# Fitting a Nanobody to a Greasy Patch Ringed by Charge

A protein surface that is oily in one place and charged in the next sets a binder two problems at once. The oily part rewards nonpolar side chains that match its shape, while the charged part rewards opposite charges and punishes like ones. The target here, a DUF4936 domain-containing protein from Neisseriales, has such a surface, and the binder facing it is a nanobody, a single antibody domain of 122 residues. Every structure, and every verdict of better, worse or unchanged, is a computer's estimate rather than a laboratory measurement.

Target sequence: MTHSLYLYYQVAVPDARLYQTVQALQQELCARCGVSARLLRRRDDPTTWMEVYEGIADDAVFAATLAEAEQRHSIAALSGPRHAEWFQPLDEAGPEP

Starting nanobody sequence: QVQLQESGGGLVQAGGSLRLSCAASGTTSSDYNAGWYRQAPGKERELVASILSNGRTNYADSVKGRFTISRDNAKNTVYLQMNSLKPEDTAVYYCAVAVLVDKRYGEIEAYWGQGTQVTVSS

Co-folded model of the target and the binder:
């Protein structure tokens, strides 16, 4: 079973460096941790960006790796405060009718 | 076309206060997001504070409790009140605004001021 991390923040004013920095951060995390990553924007509030990481096998290892990489890229200086929410797959018995 | 004029920078002793102003012209609407950014020598520009058109605010951890962003819609002006200033707050401060030009596609146009120097001496 793998977990997912949804990490969001408010980008009140776009900065071209933020998009490039997130891409570099996500490429690094994909290479180091074997996760898949996406960058999304909330449809009804385009100032809300969300980084999505899926396929996380070890939450503590990924969180430590992410924190170290965020510091090296100085991403909080571009994104502002970053908010993380952890998710796991729902336990289902089968499709609902 | 939105144009921004910053003012209020200068030299101040540590522990002092300054208020930065950013007057926006070229729009008659207050339906924009705004932010203050700063760049110290040899460092990358960083977010200091932001305020959305709906009034929600965000602050960098390094300035929480000391800085306050606000706006006056009648004057079309965004403010940054900086209290308890420290030498590490020394930087060029930039005002920026973003206007949503196409909500269906999330197209945003951003406008930046030329910057105002803030120097905090110890």
């Amino acid at each position: 079973m793998t977990h997912s991390l949804y990490l969001y923040y408010q980008v009140a004013v776009p900065d071209a460096r933020l998009y490039q920095t997130v891409q570099a951060l996500q490429q690094e995390l994909c290479a180091r941790c074997g996760v898949s990553a996406r960058l999304l924007r909330r449809r009804d509030d385009p100032t809300t960006w969300m980084e999505v990481y899926e396929g996380i096998a070890d939450d503590a290892v990924f969180a430590a790796t992410l924190a170290e990489a965020e510091q090296r890229h100085s991403i909080a200086a571009l994104s502002g405060p970053r908010h993380a929410e952890w998710f796991q797959p729902l336990d289902e018995a089968g499709p609902e009718p | 076309q939105v144009q921004l004029q910053e003012s209020g920078g200068g030299l101040v002793q540590a522990g002092g206060s300054l208020r930065l102003s950013c007057a926006a012209s070229g729009t008659t609407s207050s339906d924009y997001n705004a932010g203050w950014y700063r760049q110290a020598p040899g460092k990358e520009r960083e977010l200091v504070a932001s305020i959305l058109s709906n009034g929600r605010t965000n602050y960098a951890d390094s300035v929480k409790g000391r800085f306050t962003i606000s706006r006056d819609n009648a004057k079309n002006t965004v403010y940054l009140q900086m209290n308890s200033l420290k030498p590490e707050d020394t930087a060029v401060y930039y005002c920026a605004v973003a206007v949503l030009v196409d909500k269906r596609y999330g197209e945003i146009e951003a406008y930046w001021g030329q910057g105002t120097q803030v120097t905090v001496s110890s």

Both chains are numbered sequentially from their first residue, not by an antibody numbering scheme.

The target's nonpolar patch centres on Ala12, Val13 and Pro14, with Pro46 nearby. Around it lie the polar Gln10 and Thr47 and the charged Asp15, Arg17 and Arg41. In the starting model, the nanobody covers the patch with Asn33 from its first binding loop (CDR1), Leu52 from the second (CDR2), and Ala96, Ala98, Leu100 and Ile108 from the third (CDR3).

The nanobody's framework also takes part. Its Tyr37 hydrogen-bonds to the backbone of target Val13, Glu44 forms a salt bridge with target Arg17, and Arg45 forms one with target Asp15, although Arg45 also sits near the like charge of Arg17. Leu47 pairs backbone to backbone with target Ala77.

Each mutant below carries one mutation and is compared with the parent, the best design so far.

## 1. Phenylalanine in place of Leu52

Leu52 lies in CDR2 and rests against target Ala12. The mutation exchanges a branched nonpolar side chain for a flat aromatic one.

The mutant is superior by the score and becomes the new parent. Phe52 now touches Gln10, Val11, Ala12 and Thr47, and the binder's Arg56 gains contact with Gln10. The larger ring probably helps by covering more of the target.

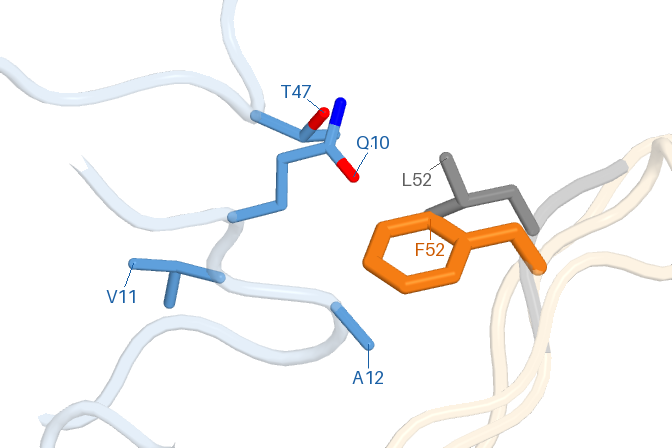
Phenylalanine (orange) in place of Leu52 (gray), with target residues Gln10, Val11, Ala12 and Thr47 in blue. These views use one predicted model apiece and draw its polar contacts as dashes; the description keeps to bonds found in a majority of the models.

## 2. Lysine in place of Ala96

Ala96, in CDR3, is a tiny side chain set against target Val13. Lysine is long and positively charged.

This mutant is a far poorer predicted binder, so the parent keeps Ala96. The model no longer places the nanobody with any confidence, which leaves no new contacts to interpret. A long, charged chain is probably a bad match for nonpolar Val13.

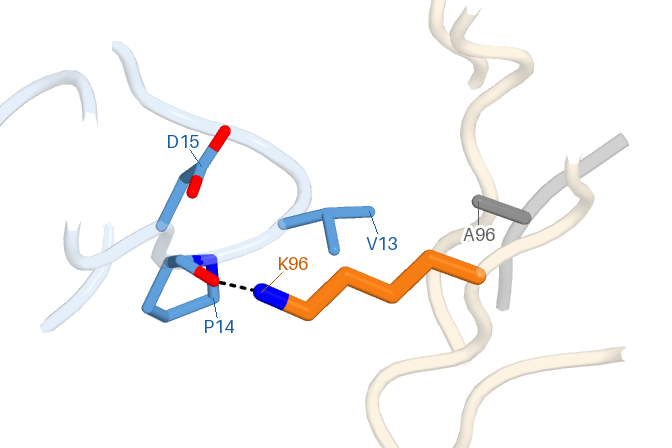
Lysine in place of Ala96, with target residues Val13, Pro14 and Asp15.

## 3. Phenylalanine in place of Tyr59

Tyr59, in CDR2, sits at the edge of the interface and only grazes target Pro81. The mutation removes its hydroxyl group and keeps the ring.

The change is predicted to be harmless: the mutant scores about level with the parent, which stays as it is. Phe59 makes the same glancing contact with Pro81. The hydroxyl probably contributes little to binding here.

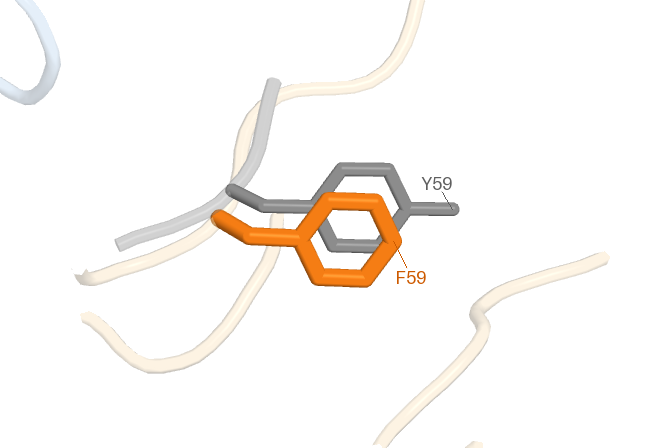
Phenylalanine in place of Tyr59, with no target residue close enough to be drawn.

## 4. Valine in place of Phe52

Phe52 touches target residues Gln10, Val11, Ala12 and Thr47. Valine is also nonpolar, but much smaller and without a ring.

The mutation is predicted to weaken binding, and Phe52 stays. Val52 reaches only Ala12, losing the other three contacts. The likely reason is size, since valine is too short to cover the same area.

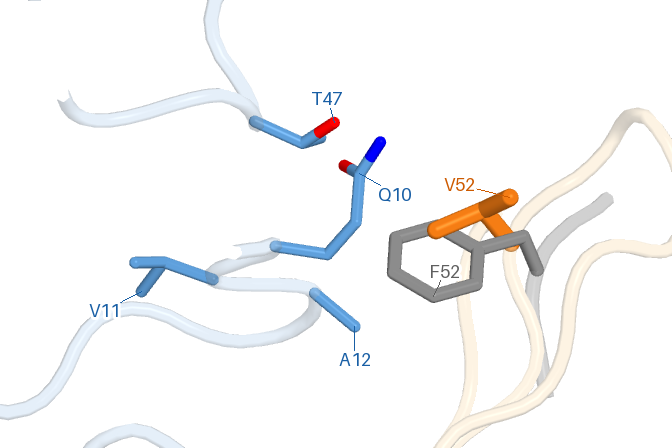
Valine in place of Phe52, with target residues Gln10, Val11, Ala12 and Thr47.

## 5. Methionine in place of Phe52

The same position now receives a long, flexible, nonpolar chain. Methionine comes closer to phenylalanine in size than valine does, but it is not aromatic.

By the score this mutant is inferior too, and the parent is unchanged. Met52 touches Gln10 and Ala12 but not Val11 or Thr47, and the binder's Arg56 loses its packing against Gln10. A flexible chain seems a weaker substitute for a broad, rigid ring.

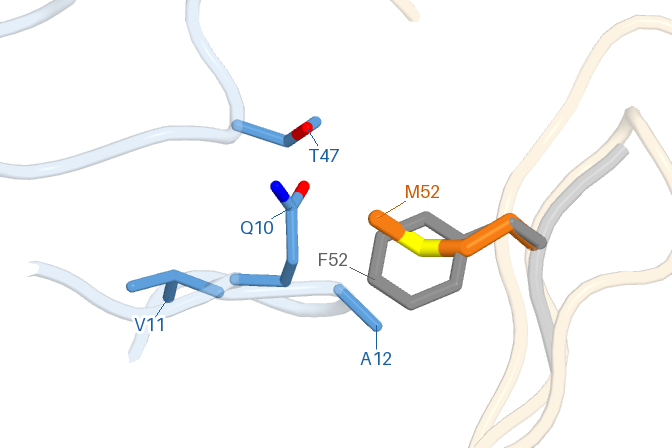
Methionine in place of Phe52, with target residues Gln10, Val11, Ala12 and Thr47.

## 6. Leucine in place of Ser50

Ser50, in CDR2, is small and polar and makes only slight contact with target Ala12. Leucine is bulkier and nonpolar.

The mutation is predicted to be very harmful, and Ser50 is retained. No trustworthy placement of the mutant emerges, so its contacts cannot be read. The added bulk may be more than this spot can hold.

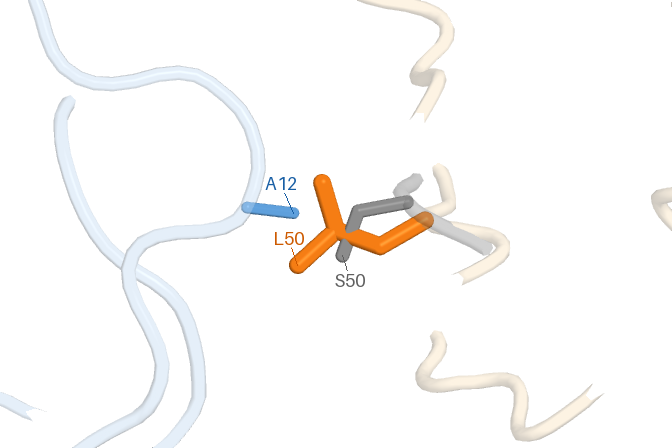
Leucine in place of Ser50, with target residue Ala12.

## 7. Isoleucine in place of Ala34

Ala34 belongs to CDR1 and lightly brushes target Ala12 and Val13. Isoleucine extends the nonpolar side chain.

The mutant is a poorer predicted binder, and the parent keeps its alanine. Yet Ile34 brushes the same two residues just as lightly, so the contacts do not explain the drop.

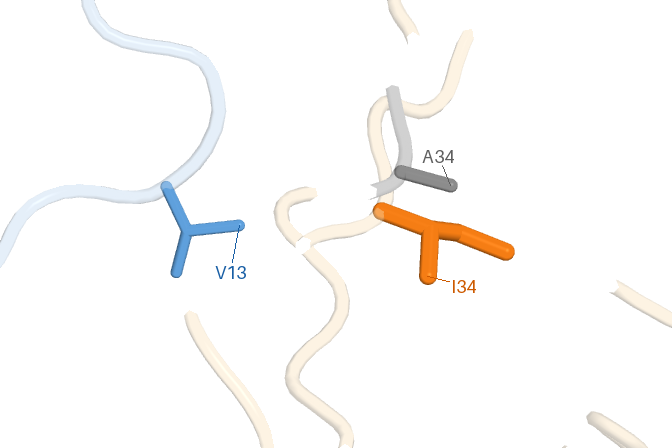
Isoleucine in place of Ala34, with target residue Val13.

## 8. Threonine in place of Asn33

Asn33, in CDR1, lies against target Ala12. Threonine is also polar and uncharged, but it is a little smaller and carries a hydroxyl instead of an amide.

The mutant is inferior by a wide margin, and Asn33 remains in the parent. The predicted complex loses its definition, leaving no contacts to compare. The missing amide may matter, but the model does not show how.

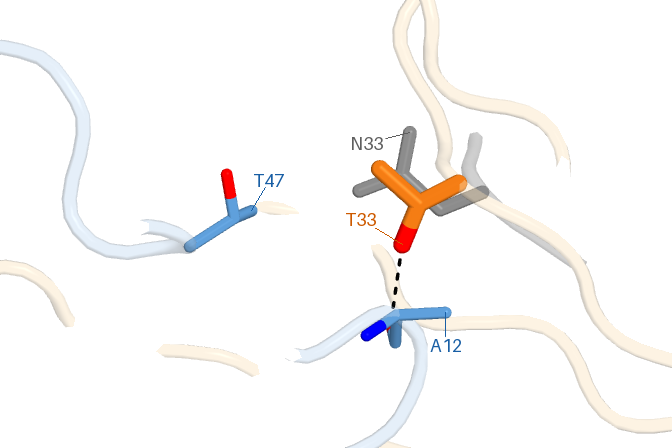
Threonine in place of Asn33, with target residues Ala12 and Thr47.

## 9. Proline in place of Gly35

Gly35, in CDR1, has no side chain and makes only faint contact with target Val13. Proline adds a nonpolar ring and stiffens the backbone.

The mutation is predicted to weaken binding, so Gly35 stays. Pro35 does gain contact with Ala12 and Val13, and the binder's Leu100 now meets Pro46. Against that, Tyr37 loses its hydrogen bond to the backbone of Val13, and Phe52 loses Val11 and Thr47. The local gain probably costs more than it brings.

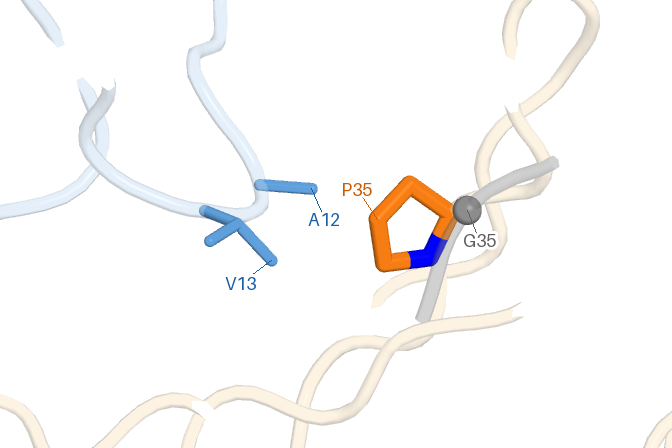
Proline in place of Gly35, with target residues Ala12 and Val13.

## 10. Tryptophan in place of Asn33

Asn33, still against target Ala12, is now exchanged for the largest side chain of all, aromatic and mostly nonpolar.

The mutant is a far poorer predicted binder, and the parent again keeps Asn33. The model cannot settle on a reliable arrangement. Tryptophan's bulk is a plausible cause, though the smaller threonine failed here as well, so size cannot be the whole story.

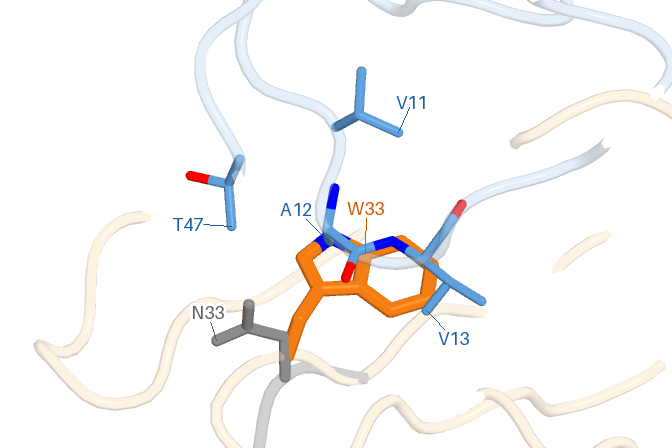
Tryptophan in place of Asn33, laid onto the parent's pose, with target residues Val11, Ala12, Val13 and Thr47.

## 11. Tryptophan in place of Tyr105

Tyr105 lies in CDR3 and has only marginal contact with target Arg41. The mutation replaces one large aromatic side chain with a larger one.

The result is neutral by the score, and the parent does not change. In the mutant, the backbone of residue 105 hydrogen-bonds to Arg41. Because that bond comes from the backbone, it says little in favor of the tryptophan side chain itself.

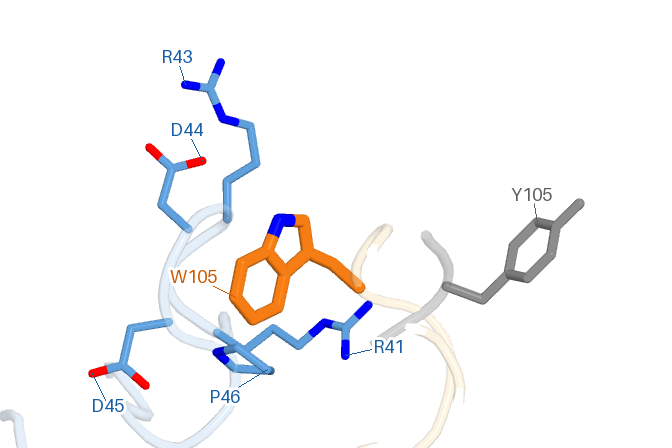
Tryptophan in place of Tyr105, with target residues Arg41, Arg43, Asp44, Asp45 and Pro46.

## 12. Valine in place of Ala96

Position 96, where alanine rests on target Val13, now receives a side chain that is nonpolar and only modestly larger.

The mutation is predicted to be severely harmful, and Ala96 stays in the parent. Confidence in the complex collapses, so there are no contacts to report. Since valine carries no charge, the lysine result at this position need not be about charge alone. Both replacements are larger than alanine, which points to tight space.

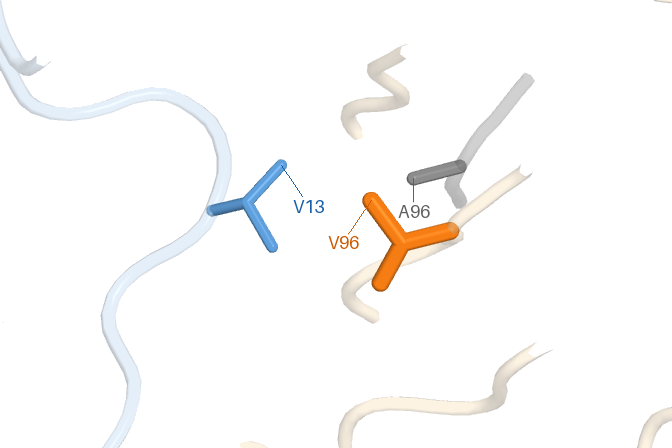
Valine in place of Ala96, with target residue Val13.

## 13. Tyrosine in place of Phe52

Phe52 still covers target residues Gln10, Val11, Ala12 and Thr47. Tyrosine keeps the ring and adds one hydroxyl group.

For so small a change the effect is large: the mutant is far inferior by the score, and Phe52 is kept. The binding arrangement is no longer predicted reliably. The extra polar group is probably unwelcome here, through its polarity, its size or both.

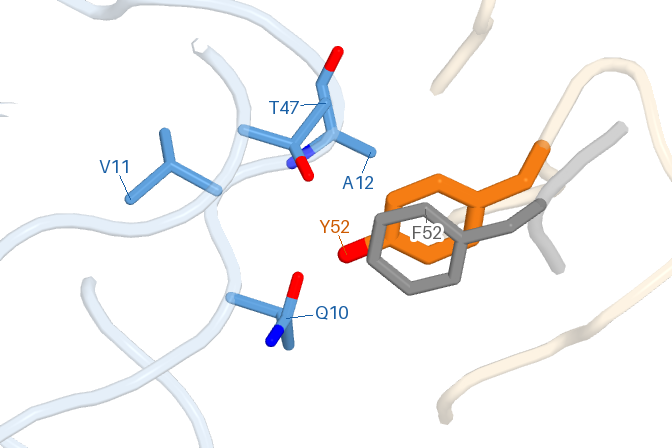
Tyrosine in place of Phe52, with target residues Gln10, Val11, Ala12 and Thr47.

## 14. Isoleucine in place of Ala98

Ala98, in CDR3, is another small side chain set against target Val13. Isoleucine is nonpolar too, but considerably larger.

The mutation is predicted to weaken binding greatly, and the parent retains Ala98. No dependable pose is found. Nonpolar character alone is evidently not enough, and the added size is the likelier obstacle.

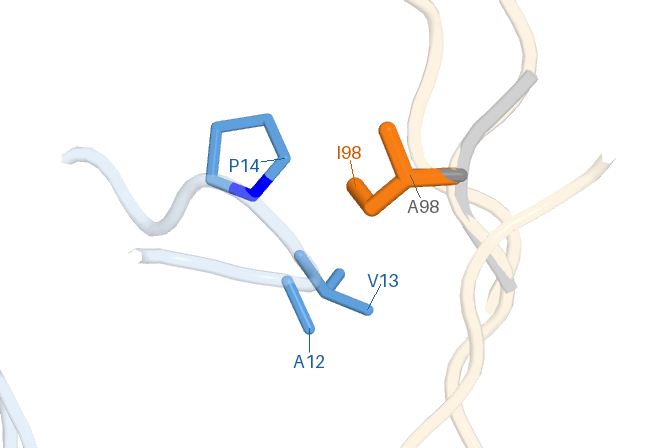
Isoleucine in place of Ala98, laid onto the parent's pose, with target residues Ala12, Val13 and Pro14.

## 15. Tyrosine in place of Ile108

Ile108, in CDR3, touches target Pro14 and Pro46. Tyrosine offers a larger aromatic ring with a hydroxyl group.

The mutant is a better predicted binder and becomes the parent, now carrying Phe52 and Tyr108. Tyr108 keeps contact with Pro14 and exchanges Pro46 for Thr47. A side chain that is part aromatic and part polar may suit this mixed neighborhood.

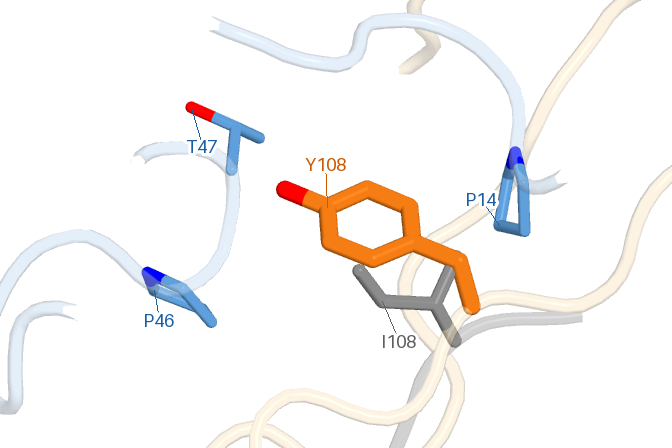
Tyrosine in place of Ile108, with target residues Pro14, Pro46 and Thr47.

## 16. Leucine in place of Arg56

Arg56, in CDR2, hydrogen-bonds to target Gln10 and packs against it. Leucine is nonpolar and uncharged.

The mutation is predicted to be very harmful, so Arg56 stays. Leu56 hardly meets Gln10, and elsewhere the backbone of the binder's Arg45 loses its hydrogen bond to target Arg17. Leucine's side chain cannot form hydrogen bonds, which probably explains part of the loss.

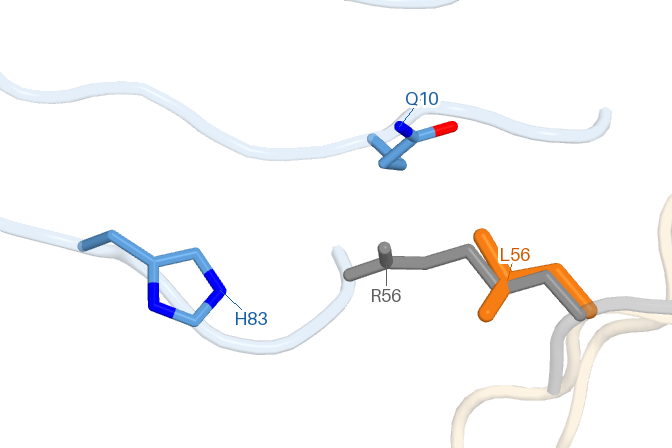
Leucine in place of Arg56, with target residues Gln10 and His83.

## 17. Serine in place of Gly35

Gly35 is still only faintly in touch with target Val13. Serine adds a very small polar side chain.

The mutant is superior by the score and replaces the parent. Ser35 now packs against Val13. Nearby, the binder's Tyr37 shifts its packing from Val13 to Asp15, while Tyr108 loses Pro14. Serine is probably small enough to fill space here without the disruption seen with proline.

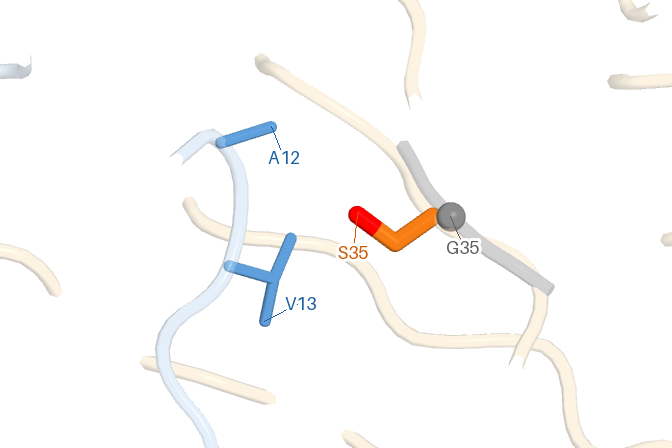
Serine in place of Gly35, with target residues Ala12 and Val13.

## The final design

The last parent is the best design overall. It differs from the start by phenylalanine at 52, tyrosine at 108 and serine at 35, and it is predicted to be a far better binder, with a confidently modelled interface.

Final nanobody sequence: QVQLQESGGGLVQAGGSLRLSCAASGTTSSDYNASWYRQAPGKERELVASIFSNGRTNYADSVKGRFTISRDNAKNTVYLQMNSLKPEDTAVYYCAVAVLVDKRYGEYEAYWGQGTQVTVSS

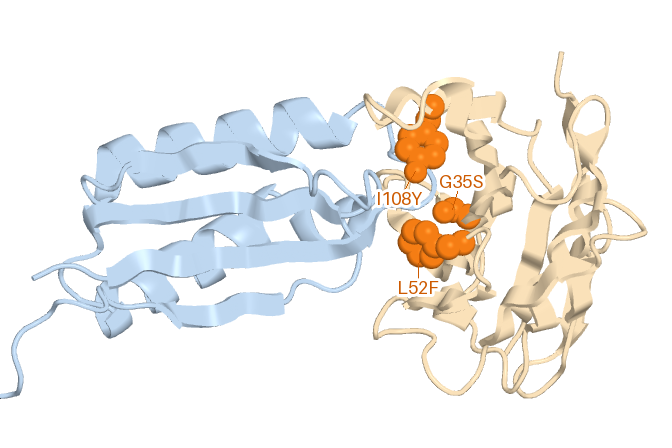
The whole final complex, with the target in pale blue, the binder in pale orange and the side chains that differ from the start as orange spheres.

## What this target wants from a binder

The predictions favor a broad, nonpolar aromatic ring at binder position 52, over Gln10, Val11, Ala12 and Thr47. Phenylalanine outscores leucine, valine and methionine there, and tyrosine fares far worse, so both the ring and its lack of a hydroxyl appear to count. Position 108 is different: tyrosine is preferred to isoleucine, and in the final model it touches Thr47.

Opposite Val13, small side chains are favored. Alanine should stay at 96 and 98, since every larger replacement tried there is predicted to be very harmful. At 35, serine improves on glycine while proline does not. Serine at 50 and alanine at 34 are also best left alone, though the reason at 34 is unclear.

Asparagine at 33 is favored over both threonine and tryptophan, so neither a similar polar residue nor a large aromatic one is a safe exchange. At 56, arginine's hydrogen bond to Gln10 looks worth protecting from nonpolar replacement. Positions 59 and 105 tolerate the one aromatic exchange tried at each, which makes them unpromising places to seek gains by that route.

The framework contacts were never mutated, so their worth is inferred from the model alone. Glu44 facing Arg17 and Arg45 facing Asp15 put opposite charges together, and keeping them is the cautious choice. Above all, the predictions advise against adding bulk wherever the binder already sits close to Ala12 and Val13: more nonpolar surface helps only where there is room for it.